# Nanobody variants against an Austropuccinia psidii RNase H-like domain protein

The target is the reverse transcriptase RNase H-like domain-containing protein from Austropuccinia psidii MF-1.

Target sequence (possibly a single domain): MLDWKLPFKLYIDSCGEGLGAALHQTQIISDKAVEGPICFISRQIKPTQARYGASQREFLCLVWALEKLHYYLDGTVSDIITDCNAVNSLLNMKTPKRHMLRWQITMQEYRGNMTIFHKSGNIHKNADGL

Starting nanobody, numbered sequentially like the target: QVQLQESGGGLVQAGGSLRLSCAASGGTSRINIMGWFRQAPGKEREFVAASSRATGSTYYADSVRGRFTISRDNAKNTVYLEMNSLKPEDTAVYYCAAVGRGGVFSPRDTSELFWGQGTQVTVSS

The predicted pose of the binder on its target:
Amino acid sequence: MLDWKLPFKLYIDSCGEGLGAALHQTQIISDKAVEGPICFISRQIKPTQARYGASQREFLCLVWALEKLHYYLDGTVSDIITDCNAVNSLLNMKTPKRHMLRWQITMQEYRGNMTIFHKSGNIHKNADGL
Amino acid sequence: QVQLQESGGGLVQAGGSLRLSCAASGGTSRINIMGWFRQAPGKEREFVAASSRATGSTYYADSVRGRFTISRDNAKNTVYLEMNSLKPEDTAVYYCAAVGRGGVFSPRDTSELFWGQGTQVTVSS
Repeated sequence: MLDWKLPFKLYIDSCGEGLGAALHQTQIISDKAVEGPICFISRQIKPTQARYGASQREFLCLVWALEKLHYYLDGTVSDIITDCNAVNSLLNMKTPKRHMLRWQITMQEYRGNMTIFHKSGNIHKNADGL
Repeated sequence: QVQLQESGGGLVQAGGSLRLSCAASGGTSRINIMGWFRQAPGKEREFVAASSRATGSTYYADSVRGRFTISRDNAKNTVYLEMNSLKPEDTAVYYCAAVGRGGVFSPRDTSELFWGQGTQVTVSS
């Protein structure tokens, strides 16, 4: 069940073979927050992207997911959940290389409505989730 | 400009409970993730728990999972930390931290966080 006024939660994850994202929404049902899936997207890494390091792949995954899910995320509040420690530094890099600059520019459209949470391996979500 | 005010710290016996509060004021309605870090003497500041205003999600460090509960009152821009089954190793200064939309909440890179002044929690055996 989709409510365009409610915030989204975007889980991103990448590996050497591909990019993935899960879009969820939390709704209030009987005064209790209930998180449910909206959609899942994935794609294979392009050959030119295969040489990227893990941090660059995760940042690419976020940019790609925002572009693919623009219909849902444009103008809405969202939380972004990532395993990647370096996403913050890449997002705020002051002298980015050309492809990173394009990624940062894409991010500007959403940045005012999103908050990134870096979920490390020793942090647990209260409810069972991804 | 954002101001965070902690309260509720104190001295408690092991096995006991405390409730911390952190109220945000002077800031923007853009505050989204609020949470708690702690710093024991001679140790680095470490993440404890966080809550998202937007999604309602909560997150806990392994060392407190099952014993601590974070909650919030969005109308008051206040986050609470219910600490149960306290142990001497929970003794620390507890700091409230927050970030607004557009920012990053990272336990390992806290450069974007707003911080409170801290409240002392002491757990005696």

All structures and binding effects here are model predictions, so experiments might show something different.

## Y59T/G103Y

In the starting binder, Y59 of CDR2 hydrogen-bonds to target K9 and rests against F117, I123 and K125. G103 of CDR3 pairs its backbone with target I116.

The Y59T/G103Y variant shows much poorer predicted binding, and the starting design remains the reference. The complex cannot be modelled reliably. Threonine may be too short to replace the ring, or tyrosine too bulky for the glycine site, but the effects cannot be separated.

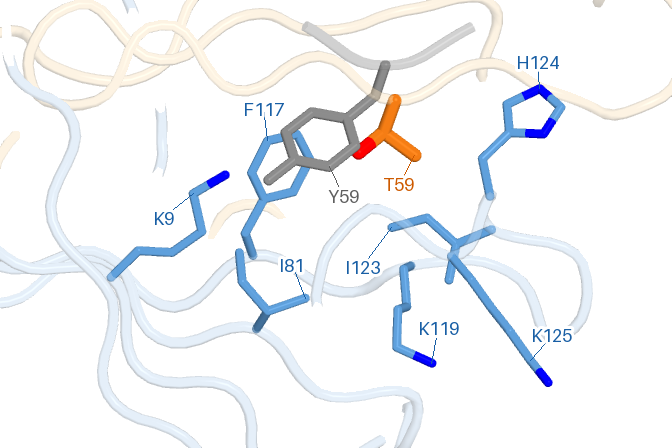
Y59T is shown near target K9, F117, I123 and K125, with the old side chain gray, the new one orange and target residues blue. Dashes in these pictures mark polar contacts in a single prediction; the text goes by what most predictions agree on, which may be fewer bonds.

## I33V/G100Y

Binder I33, in CDR1, lies against target T115 and F117, while G100 in CDR3 only grazes T115.

Following I33V/G100Y, the complex shows severely impaired predicted binding, and the pair is dropped. Again no dependable pose emerges. Valine could leave a gap over the target strand, or tyrosine could disturb CDR3.

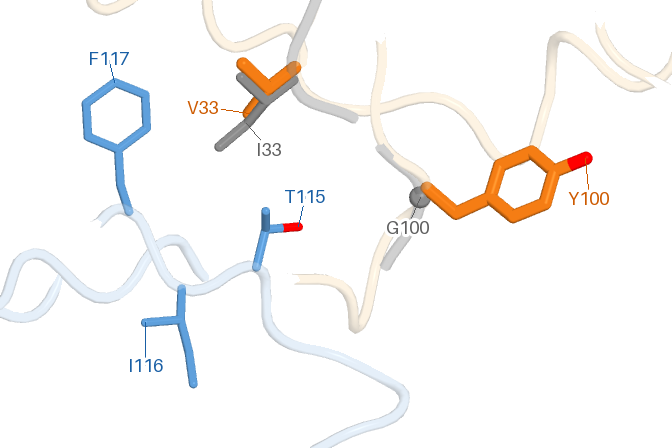
I33V and G100Y are shown with target T115, I116 and F117.

## G100Y

This variant changes only binder G100, with its marginal contact to target T115.

Introducing G100Y increases predicted affinity, and the variant becomes the reference. The tyrosine still hardly reaches T115, but other contacts shift. Binder R101 meets target N113, and binder E112 forms a salt bridge with target R111. Binder A54 leaves target P7, and hydrogen bonds from binder T55 to target T26 and between the backbones of binder G102 and target R111 are lost.

The benefit is probably indirect, perhaps because replacing a flexible glycine steadies CDR3. The result also points to I33V as the damaging part of the previous pair.

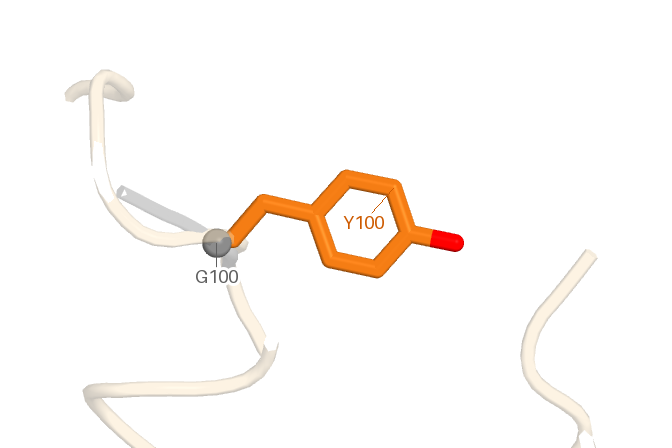
G100Y is shown alone, with no target residue close enough to draw.

## R108V/E112S

Consider R108V/E112S, both in CDR3. In the reference, binder R108 leans on target N85 and H118, and binder E112 contacts target N88 alongside its salt bridge to R111.

Predicted affinity is raised, and both substitutions enter the reference. V108 makes only faint contact with N85 and H118, while S112 hydrogen-bonds to N88. Binder G102 regains its backbone pairing with target R111, binder D109 settles against N88, and binder R101 leaves target N113. Shorter side chains may let the loop sit closer, making the salt bridge dispensable, though neither substitution can be credited alone.

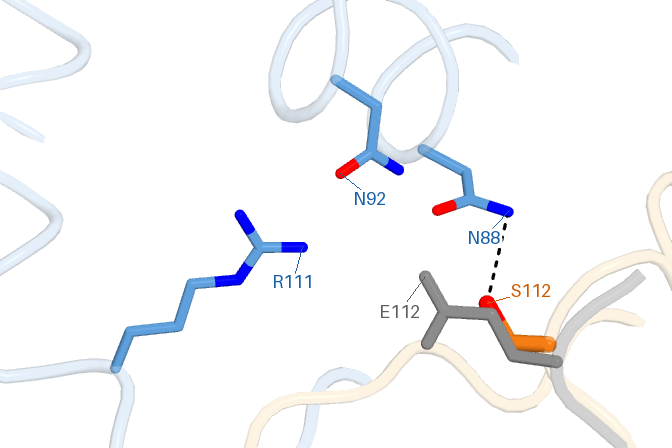
E112S is shown with target N88, N92 and R111.

## G103F/F105L

Binder G103 and F105 run along a target strand. Both form backbone hydrogen bonds with I116, and F105 also pairs with H118 and sets its ring against F117.

G103F/F105L is predicted to bind far more loosely than the reference and is not kept. The new residues preserve all these contacts. Elsewhere, binder F47 gains contact with target F117 and binder D109 loses its packing against N88, which hardly explains so large a drop. Crowding at 103 or the missing aromatic ring at 105 could be responsible.

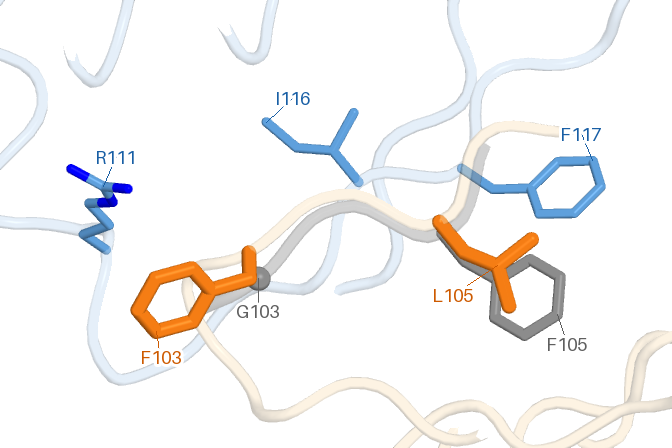
G103F and F105L are shown with target R111, I116 and F117.

## Y59I

Binder Y59 spans target F117, I123 and K125, with a hydrogen bond to K9.

The Y59I variant shows poorer predicted binding, so tyrosine stays. Isoleucine still touches F117 and I123 but reaches neither lysine. The backbone hydrogen bonds of binder T58, Y60 and D62 to target N126, H124 and N122 also disappear. The tyrosine appears to hold this whole stretch against the target, which a shorter hydrophobic side chain does less well.

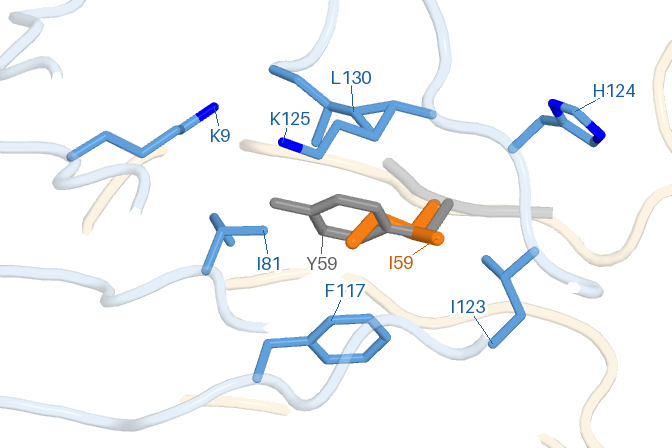
Y59I is shown with target K9, F117, I123, H124 and K125.

## R101V

Binder R101, in CDR3, only brushes target R111, G112, M114 and T115.

Following R101V, the complex shows essentially unchanged predicted binding, and the reference keeps arginine. Valine makes contact with target N113 without evident benefit. The arginine's length and charge seem to contribute little here.

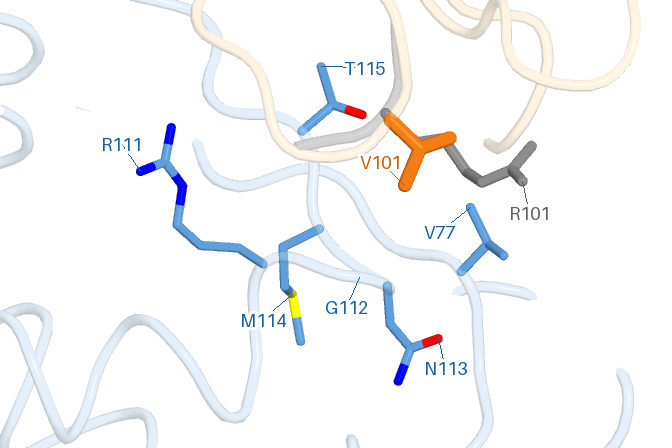
R101V is shown with target residues R111 through T115 and V77.

## S106L

Binder S106, in CDR3, sits against target H118 and hydrogen-bonds to it.

Introducing S106L sharply decreases predicted affinity, and it is discarded. The model gives no trustworthy placement for this binder. Leucine has no side-chain group for hydrogen bonding and is considerably larger, so the site probably suits a small polar residue.

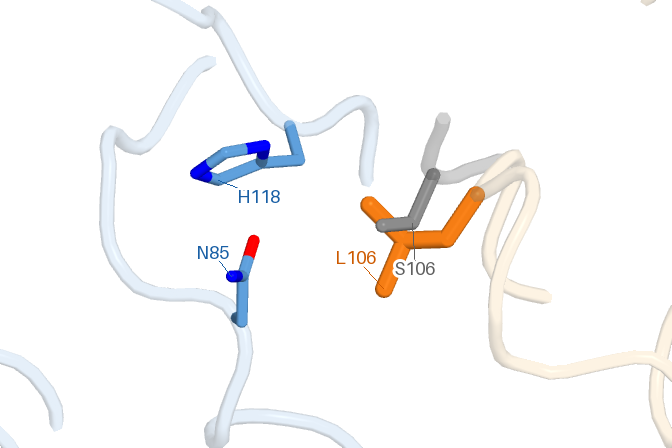
S106L is shown with target N85 and H118.

## S112Q

Consider S112Q, at the binder serine that hydrogen-bonds to target N88.

Relative to the reference, predicted affinity is neither raised nor lowered, and serine is retained. Glutamine keeps the hydrogen bond and adds packing against N88. However, binder G102 loses its hydrogen bonds to target R111, and binder T58 its backbone bond to target N126. The gain and losses may offset each other.

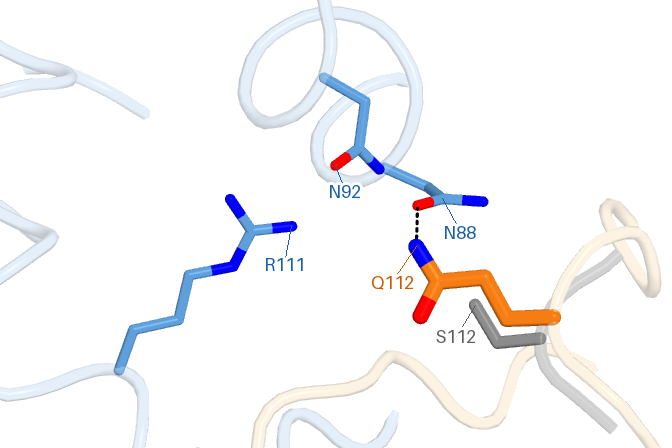
S112Q is shown with target N88, N92 and R111.

## S57Q/R101S

Binder S57, in CDR2, hydrogen-bonds to target K9. Binder R101 lies at the fringe of target R111, G112, M114 and T115.

S57Q/R101S is predicted to be on par with the reference, which stays in place. Q57 contacts and hydrogen-bonds to target K9 and K125 and also bonds to the N126 backbone, while S101 remains peripheral. Binder F47 and T55 gain contact with target F117 and K9, respectively, but binder Y59 loses its bond to K9. The glutamine may partly replace an existing interaction, leaving no net gain.

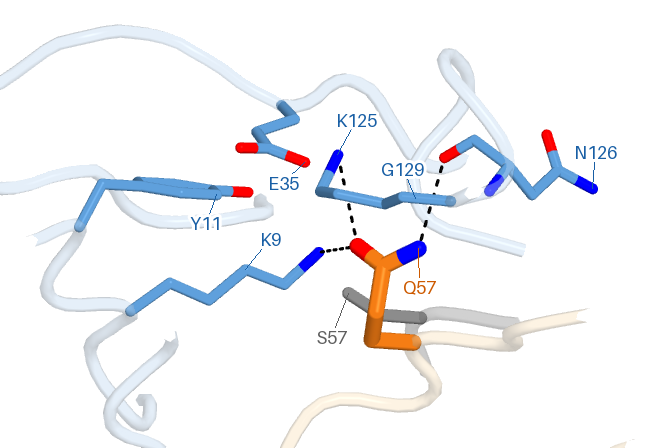
S57Q is shown with target K9, K125 and N126.

## I33P/Y59F

Binder I33 and Y59 both touch target F117. I33 also meets T115, and Y59 reaches K9, I123 and K125.

The I33P/Y59F variant shows far poorer predicted binding and is set aside. Its pose is too uncertain to read contacts from. Proline could distort CDR1, and phenylalanine lacks the hydroxyl to bond with K9, so the cost of losing that hydroxyl alone remains unknown.

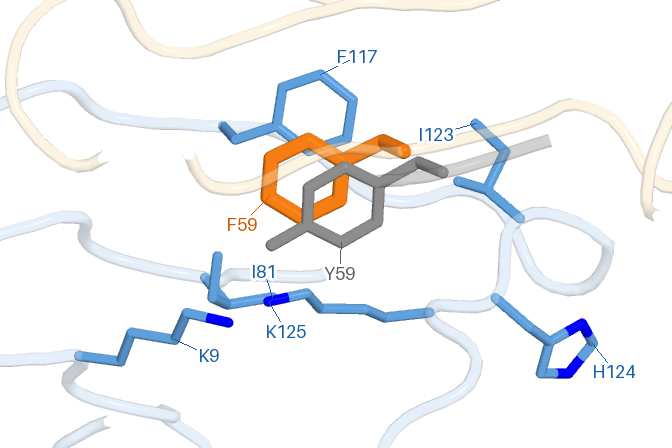
Y59F is shown with target K9, F117, I123 and K125.

## T58S

Binder T58, in CDR2, pairs its backbone with target N126.

Following T58S, the complex shows about the same predicted binding, and the reference is unchanged. Serine keeps the backbone bond, which presumably has no need of threonine's methyl group.

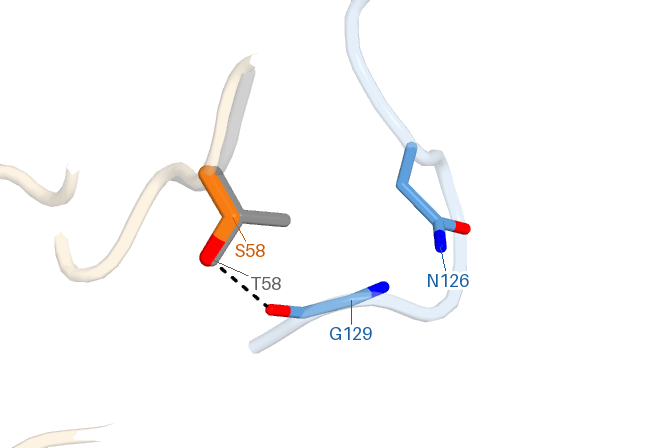
T58S is shown with target N126 and G129.

## R101A/S106D

Binder R101 skims the target around R111 to T115, while binder S106 contacts and hydrogen-bonds to target H118.

Introducing R101A/S106D decreases predicted affinity, and neither is adopted. A101 stays peripheral and D106 keeps both interactions with H118, so the contacts do not explain the loss. Since position 101 accepts valine and serine in other variants, the aspartate is the likelier cause, perhaps through its charge or extra size.

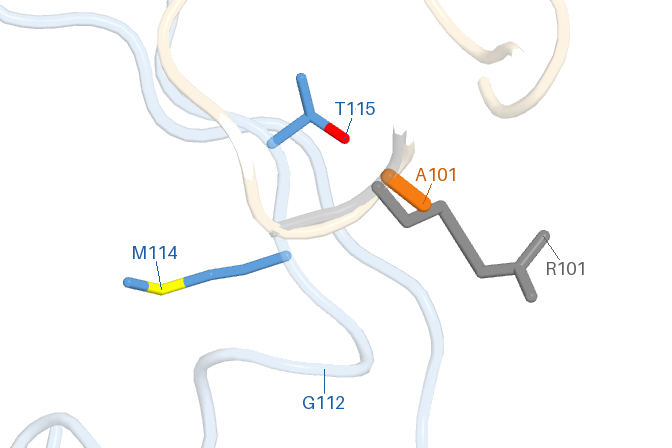
R101A is shown with target G112, M114 and T115.

## Y59K/F105L

Consider Y59K/F105L, which replaces the binder rings that meet target F117. Y59 also engages target K9, I123 and K125, and F105 pairs its backbone with I116 and H118.

Predicted affinity is greatly lowered, and the reference stands. K59 touches only F117, while L105 keeps its backbone bonds but leaves F117. Binder T58 and Y60 lose their backbone pairing with target N126 and H124, and Y60 no longer rests on N126. Weaker aromatic packing and a positive charge near target K9 and K125 may both contribute.

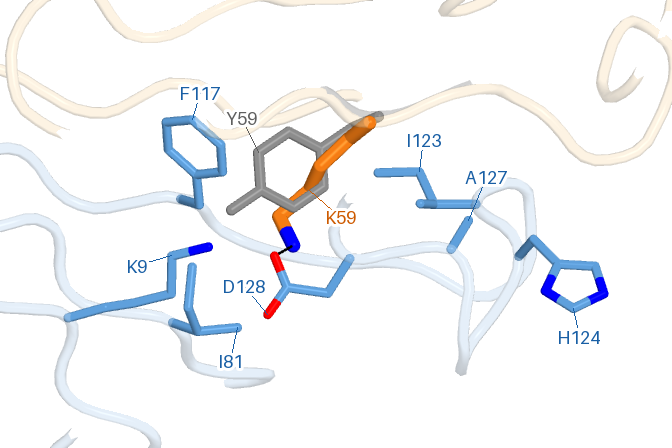
Y59K is shown with target K9, F117, I123 and H124.

## N32S/Y100F

Binder N32, in CDR1, hydrogen-bonds to target D79 and T115 and lies against the latter. Binder Y100 scarcely contacts T115.

N32S/Y100F is predicted to bind about as tightly as the reference and is not carried forward. S32 keeps the T115 interactions but loses D79, F100 remains marginal, and binder T55 gains contact with target K9. Neither the bond from N32 to D79 nor the Y100 hydroxyl appears essential.

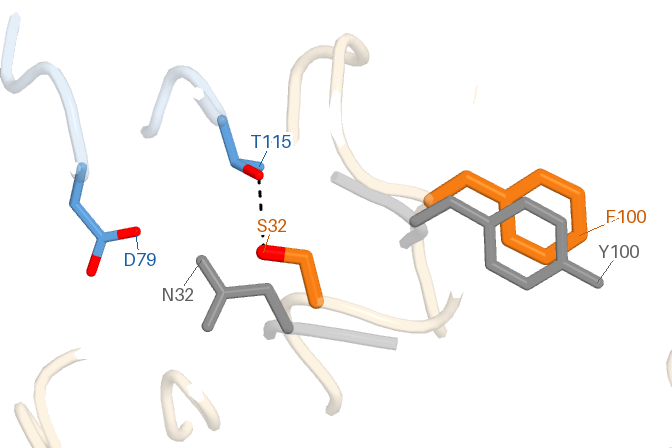
N32S and Y100F are shown with target D79 and T115.

## Final design

The best design carries G100Y/R108V/E112S. Its predicted binding is far better than that of the starting nanobody, with moderate confidence in the modelled interface.

Final sequence: QVQLQESGGGLVQAGGSLRLSCAASGGTSRINIMGWFRQAPGKEREFVAASSRATGSTYYADSVRGRFTISRDNAKNTVYLEMNSLKPEDTAVYYCAAVYRGGVFSPVDTSSLFWGQGTQVTVSS

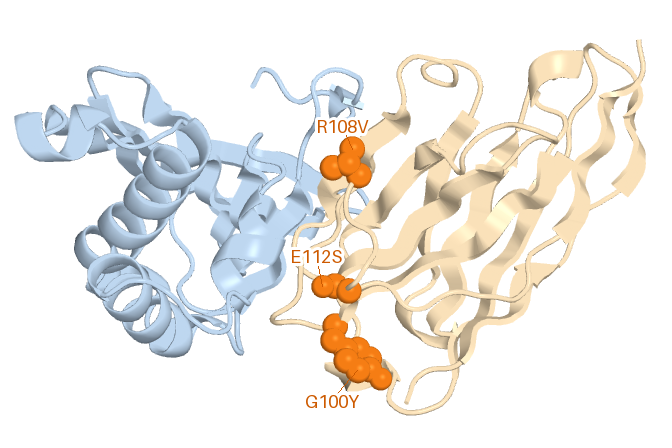
The final complex is shown with the target pale blue, the binder pale orange and the side chains that differ from the start as orange spheres.

## What the predictions favor

The modelled interface rests on backbone pairing along two target segments. Binder G102, G103 and F105 follow target M114 to H118, while binder T58, Y60 and D62 follow target N122 to N126. Between them, binder I33, Y59 and F105 gather around target F117.

The predictions favor tyrosine at binder position 59, combining a broad ring with a hydrogen bond to target K9, along with isoleucine at 33 and a small, neutral, polar serine at 106 beside target H118. G103 and F105 are also best kept, although they are changed only in pairs. The preferred CDR3 has an aromatic residue at 100 and combines valine at 108 with a neutral polar residue at 112 that bonds to target N88. Binder positions 32, 57, 58 and 101 tolerate some change without predicted gain.

The changes to avoid are shortening I33, removing the ring at 59, adding bulk or probably charge at 106, and placing large rings at 103.